# Nanobody design against a DUF2190 family protein

The target was a DUF2190 family protein from Hyphomicrobiales.

Target sequence: MRNFIQPGKVITAVAPSGGVVSGGFYKIGAFFGIATTTKAVGENFELDISGGVYELPKTSAEGWAFGDTIYATSGGLMTTVSSGNTKVGTAAAIAANPSGSGLVKLNNNF

Starting nanobody: QVQLQESGGGLVQAGGSLRLSCAASGNKDALFLMGWYRQAPGKEREFVAAIFRSGRTNYADSVKGRFTISRDNAKNTVYLQMNSLKPEDTAVYYCASLYQKYWGQGTQVTVSS

Nothing here was measured; all structures and outcomes are computed predictions.

## CDR2 and CDR3 along the target backbone

A50G+R53G, numbered sequentially along the chain, made for a far worse predicted binder than the starting design. In the binder's CDR2, Ala50 had rested against target Val21, and Arg53 had hydrogen-bonded to the backbone of target Gly100. The variant could not be placed reliably on the target. Glycine removed both side chains and may also have loosened the loop.

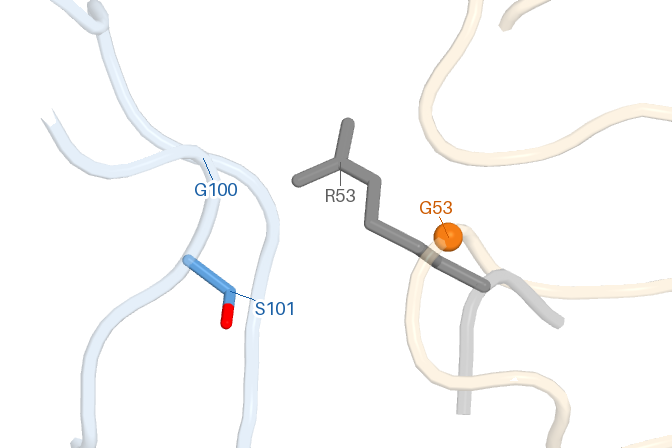
R53G near target Gly100 and Ser101, with the old side chain in gray, the new residue in orange and the target's residues in blue. These views use one predicted model apiece and draw its polar contacts as dashes; only those that persist from model to model count as bonds in the text.

Our model estimated that L98I+Y99F greatly diminished binding. In CDR3, Leu98 had only grazed target Val21, while Tyr99 had lain against target Gly24, Phe25 and Pro57 and hydrogen-bonded to the Phe25 backbone. No dependable complex emerged, so either the lost hydroxyl or isoleucine's branching near the backbone could have been responsible.

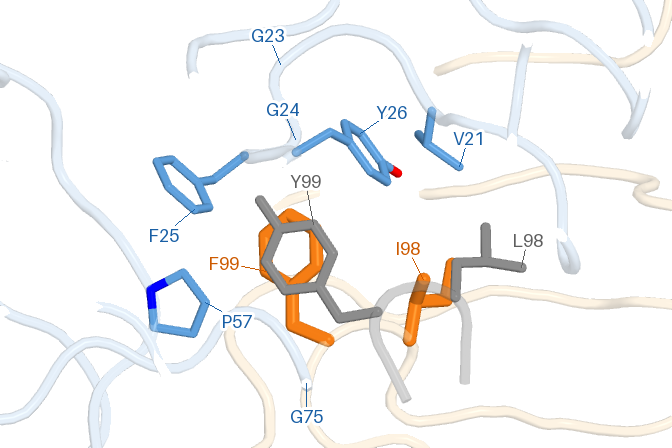
L98I+Y99F beside target Val21, Gly24, Phe25 and Pro57.

The predicted interface after F32W+R53E+Y99H was less stable. Binder Phe32 had covered target Glu55, Leu56, Pro57 and Ser101. The replacements enlarged that ring, reversed the charge at position 53 and put a smaller, more polar ring at 99. The binding geometry was uncertain, and the starting sequence remained the working design.

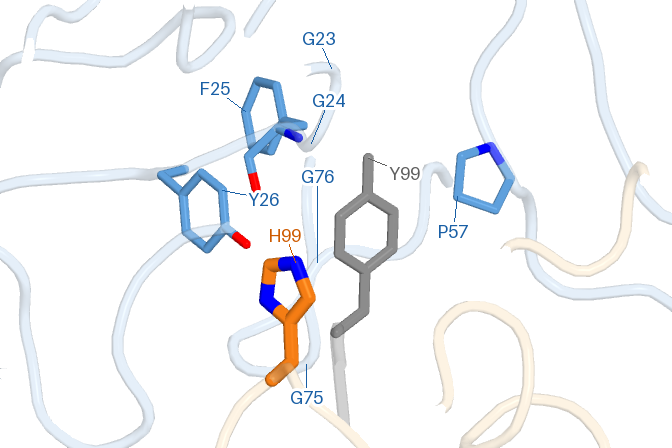
Y99H beside target Gly24, Phe25 and Pro57.

Against the target, L33M+R53Y+Q100H made for a much poorer binder in the prediction. Binder Leu33 had touched target Val21, while Arg53 and Gln100 had hydrogen-bonded to the target backbone at Gly100 and Gly75, respectively. Rigid rings may reach such partners less easily than flexible polar chains, but there was no trustworthy arrangement in which to check this.

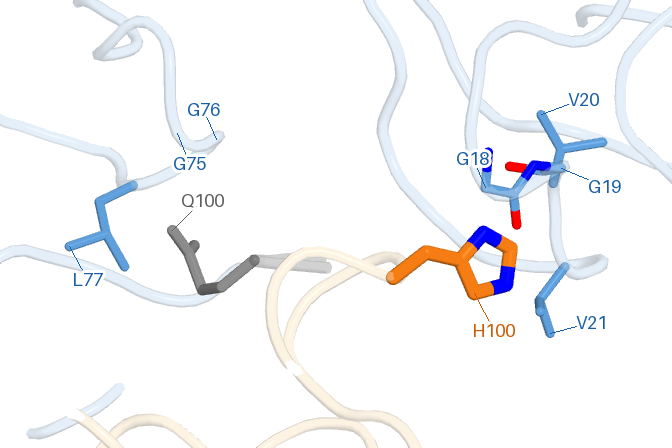
Q100H, laid onto the earlier design's pose, near target Gly18, Gly19 and Gly75.

## Position 99 and the surface around target Pro57

Our model estimated that D29A+R53K+Y99W greatly boosted binding, and this variant became the working design. Binder Trp99 kept tyrosine's contacts with target Gly24, Phe25 and Pro57 and reached on to Tyr26, Leu56 and Gly76, hydrogen-bonding to the backbone of Gly76 instead of Phe25. Binder Ala29 gave up aspartate's hydrogen bonds to target Ser60 but still touched Leu77. Binder Lys53 lost the bond to target Gly100 and only brushed Ser101.

Elsewhere in the binder, Phe52 gained contact with target Val21, Leu98 met target Pro57, and Arg56 hydrogen-bonded to the target Ser22 backbone. The broad indole probably covered this largely nonpolar surface more fully, although the three replacements were not separated.

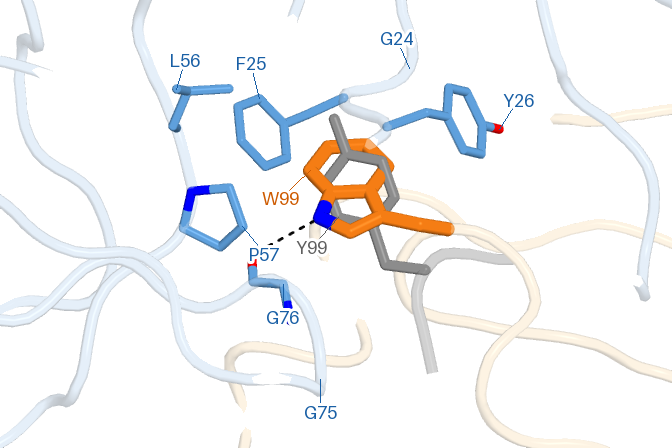
Y99W among target Phe25, Tyr26, Leu56, Pro57 and Gly76.

After K28I+A29D+W99Y, the modelled interface was less stable than the working design's. Binder Tyr99 returned to its smaller footprint, Asp29 touched target Ser60 without its earlier hydrogen bonds, and position 28 made no lasting contact in either form. The binder's Arg56 bond and Leu98 packing disappeared. Gains elsewhere, including a hydrogen bond from binder Lys101 to the target Ser17 backbone, apparently did not compensate.

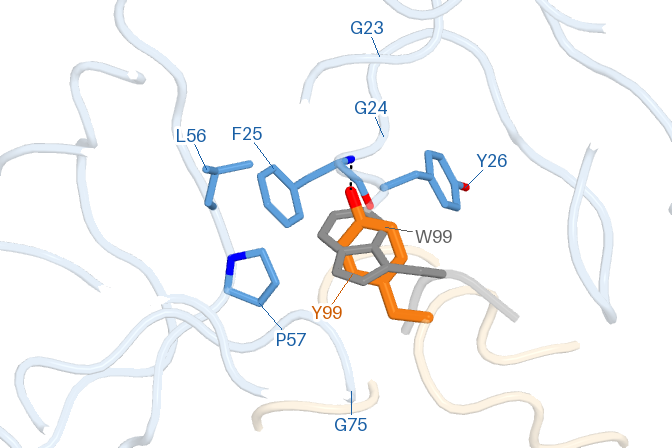
W99Y beside target Gly24, Phe25, Tyr26 and Pro57.

## Position 32 and the neighbouring loops

N27Q+F32M+K101S made for a far weaker predicted binder, with no settled position on the target. Binder Asn27 had skimmed target Leu77, and Lys101 had leaned on target Gly75. Serine may have been too short for that contact, and flexible methionine lacked the flat face that Phe32 had presented to the target around Pro57.

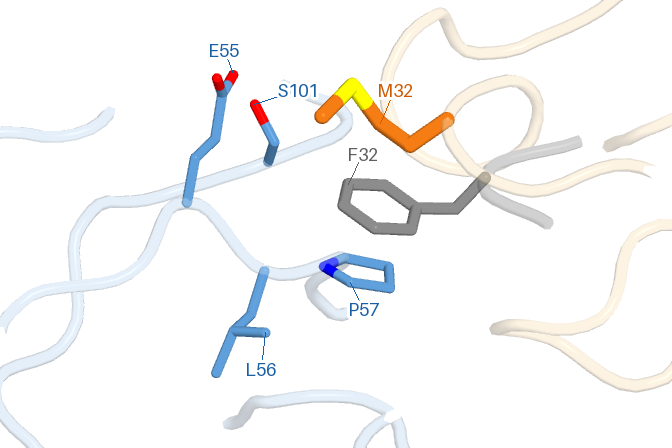
F32M facing target Glu55, Leu56, Pro57 and Ser101.

Our model estimated that A29G+F32I+N58S sharply reduced binding. These replacements removed the methyl group touching target Leu77, took away the ring at binder position 32, and shortened binder Asn58, which had hydrogen-bonded to the target Ser22 backbone. Any of these could have mattered, and the new contacts were unresolved.

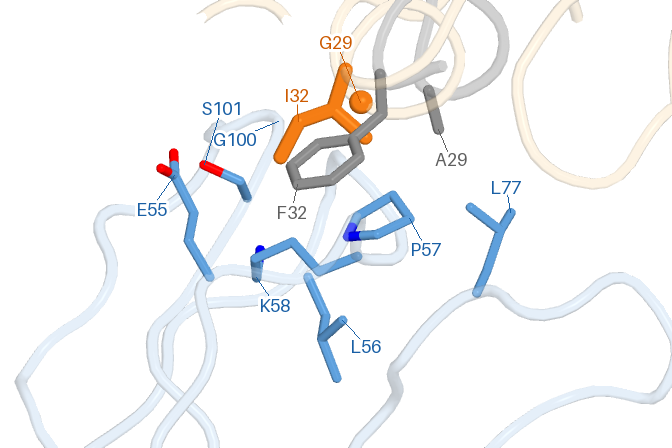
A29G+F32I near target Glu55, Pro57, Leu77 and Ser101.

The computed interface after R56A+L98V was much less stable. Binder Arg56 had bonded to the target Ser22 backbone, and Leu98 had spanned target Pro57 and Leu77. The shorter side chains may have failed to reach these partners, though the complex was too uncertain to show it.

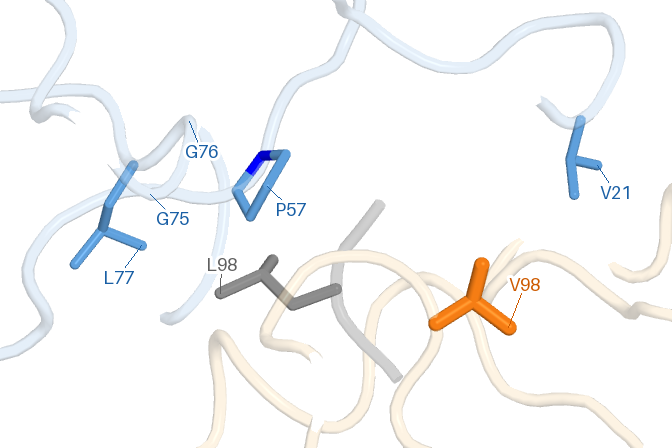
L98V near target Val21, Pro57 and Leu77.

Against the target, F32I+K101T was expected to make a far worse binder, and its placement was unclear. Both new residues branch close to the backbone and have less reach than the old ones. That could have cost the ring's contacts around target Pro57 and the lysine's contact with target Gly75.

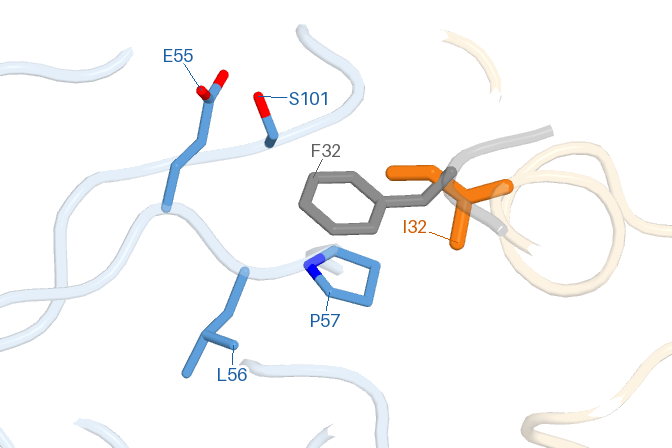
F32I facing target Glu55, Leu56, Pro57 and Ser101.

By our model's estimate, F32I+Q100K also diminished binding severely, leaving no credible complex. In the working design, binder Gln100 lay against target Gly18 and hydrogen-bonded to Tyr26 and the Gly19 backbone. An amide can both donate and accept hydrogen bonds, whereas lysine's side chain only donates, which may have compounded the loss of the Phe32 ring.

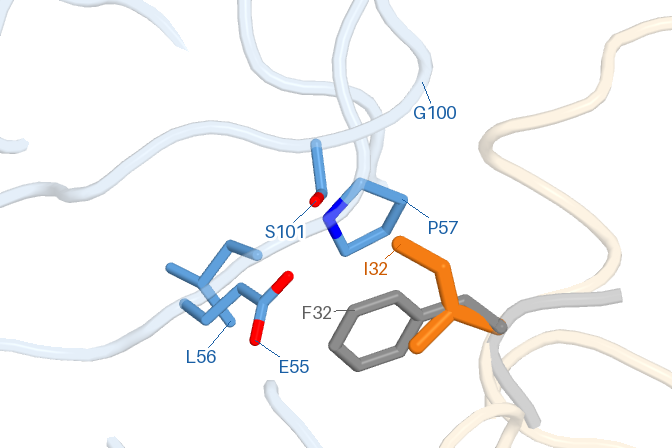
F32I, superimposed on the earlier design's pose, near target Glu55, Pro57 and Ser101.

With F32I+L98I, the predicted interface was far less stable and its geometry doubtful. Binder Phe32 and Leu98 had both touched target Pro57. Since both positions stayed hydrophobic, the result suggested that shape mattered at one or both.

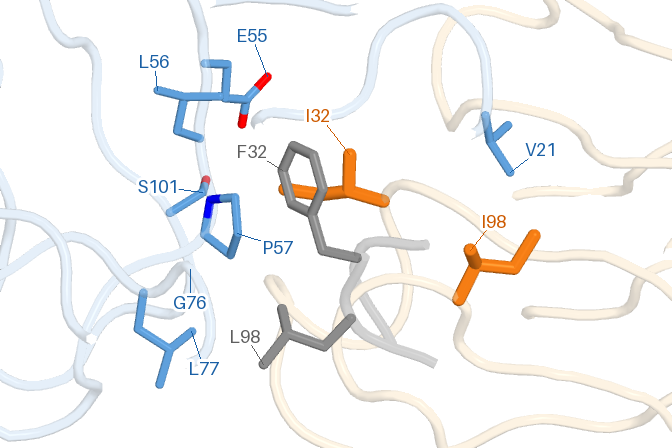
F32I+L98I around target Leu56, Pro57 and Leu77.

F32H+L33I+N58I made for a much worse binder in the model, without a well-defined fit. Histidine put a more polar ring where Phe32 had met target Leu56 and Pro57, and binder Ile33 reshaped the side chain that had touched target Val21. Binder Ile58 lacked the amide that presumably supplied the bond to target Ser22.

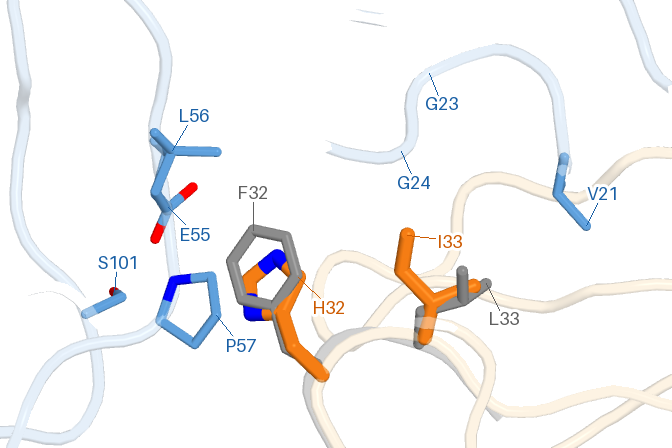
F32H+L33I near target Val21, Leu56 and Pro57.

Our model estimated that F32Y+W99F+K101R greatly weakened binding, although each replacement stayed within its chemical family. Binder Phe99 lacked the indole's breadth and its hydrogen-bond donor, Tyr32 added a hydroxyl to a possibly snug site, and Arg101 enlarged the residue beside target Gly75. Without a reliable structure, the cause remained open.

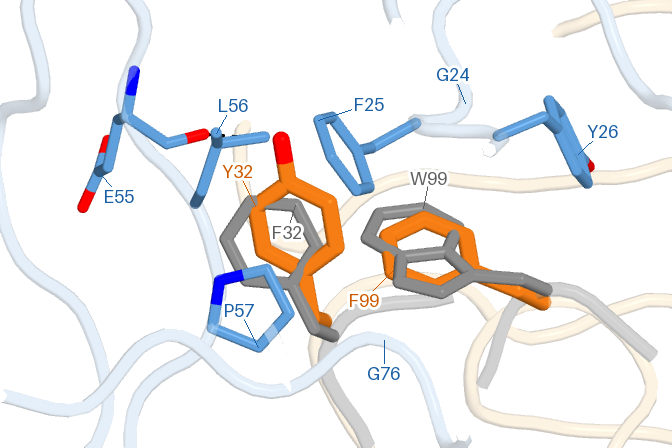
F32Y+W99F near target Phe25, Glu55, Pro57 and Gly76.

The interface after F32R+L33D was predicted to be far less stable, and no convincing arrangement was found. Charged residues replaced the hydrophobic ones that had covered target Pro57 and Val21. Burying a charge means stripping away its water, a cost that nearby target Glu55 plausibly could not repay.

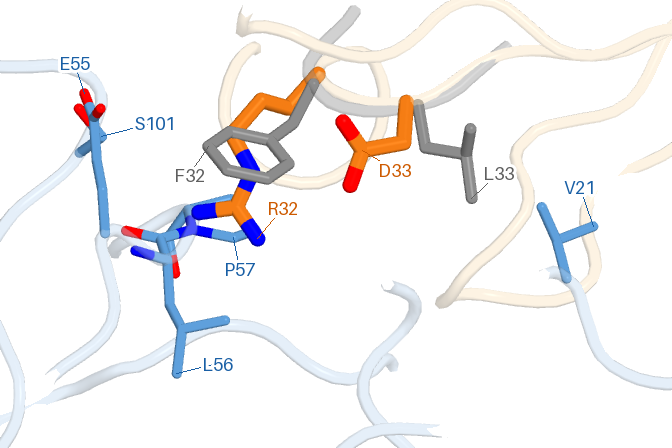
F32R+L33D, laid onto the earlier design's pose, near target Val21, Glu55 and Pro57.

## CDR3 and CDR1 across the interface

W99Y+Q100H+K101R made for a far worse predicted binder. Binder Tyr99 retained target Gly24, Phe25, Tyr26 and Pro57 but lost Leu56 and Gly76, including the backbone hydrogen bond. Binder His100 only skimmed target Gly18, Gly19 and Val21, without glutamine's hydrogen bonds. Binder Arg101 still touched target Gly75 and Phe52 gained target Gly24, but Arg56 lost its bond to target Ser22. The missing hydrogen bonds offered a likely explanation.

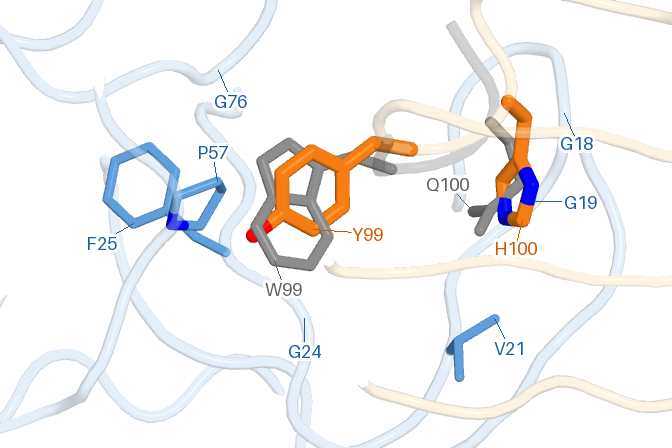
W99Y+Q100H near target Gly18, Gly19, Phe25 and Gly76.

Our model estimated that A29S+A30S boosted binding, and both replacements joined the working design. Binder Ser29 traded alanine's contact with target Leu77 for hydrogen bonds to the backbones of target Lys58 and Gly100, also nestling against Gly100. Binder Ser30 lightly touched target Leu77, where Ala30 had had no steady partner, and Phe52 lost contact with target Val21. The new bonds pointed to Ser29 as the likelier contributor, though neither serine was tried alone.

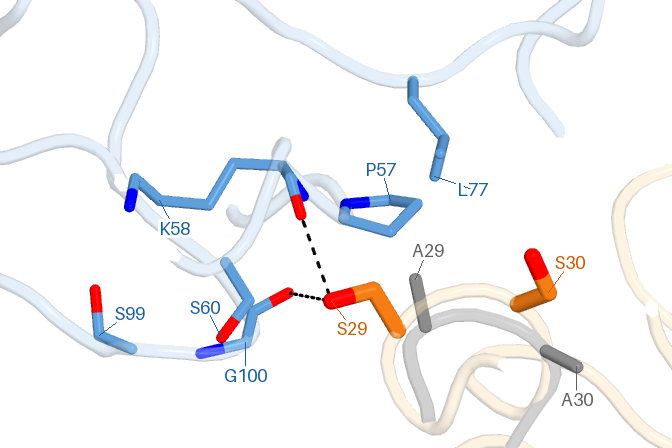
A29S+A30S near target Lys58, Leu77 and Gly100.

After F32Y+R56Q+L98Y, the modelled interface was much less stable than that of the new working design, and its contacts could not be assigned. Binder Arg56 had by then only grazed target Ser22 and Gly23. Crowding around target Pro57 by one or both tyrosines was therefore a plausible cause.

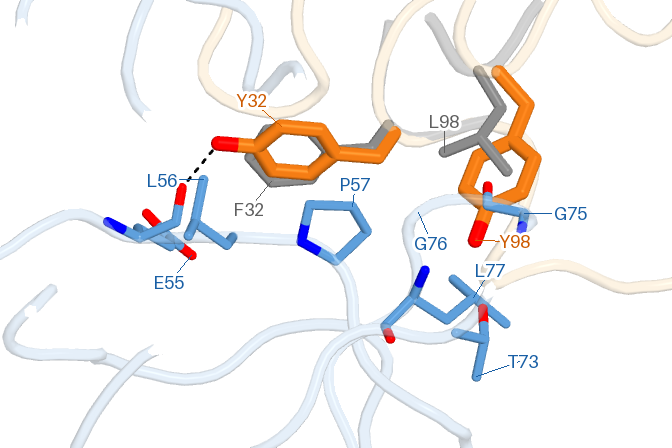
F32Y+L98Y around target Glu55, Pro57 and Leu77.

## The whole interface

The best design overall carried D29S+A30S+R53K+Y99W relative to the start. It was predicted to bind far better, with a confidently modelled interface.

Final nanobody: QVQLQESGGGLVQAGGSLRLSCAASGNKSSLFLMGWYRQAPGKEREFVAAIFKSGRTNYADSVKGRFTISRDNAKNTVYLQMNSLKPEDTAVYYCASLWQKYWGQGTQVTVSS

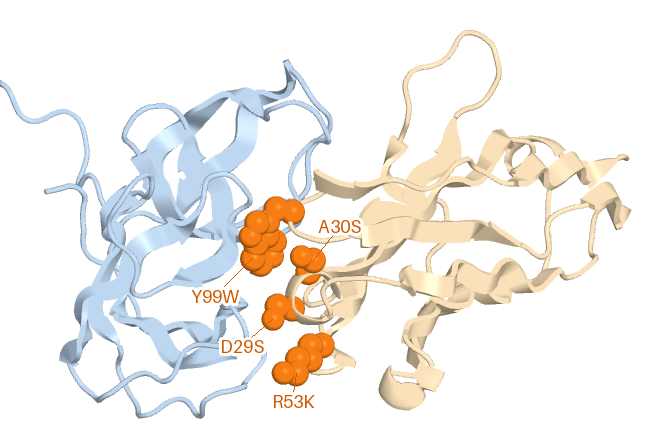
The final complex, with the target in pale blue, the binder in pale orange and the side chains that differ from the start as orange spheres.

The predictions favored a hydrophobic cluster around target Pro57, made of the binder's Trp99, Phe32 and Leu98. Tryptophan combined broad coverage with a hydrogen bond to the target Gly76 backbone. Alongside, binder Leu33 and framework Phe47 covered target Val21, and binder Phe52 rested on target Gly23.

Around this cluster, they favored polar side chains suited to hydrogen bonding, mostly with the target's backbone: binder Ser29 for target Lys58 and Gly100, Asn58 for Ser22, and Gln100 for Gly19 and Tyr26. Binder Lys53 bonded to target Ser101 in the final model, and the long Lys101 reached target Gly75.

The predictions argued against smaller rings at binder position 99, replacing Phe32, Leu33, Leu98 or Gln100 even with similar residues, and putting charges on the nonpolar contacts. Every variant combined replacements, so these preferences were inferred from recurring patterns rather than isolated effects.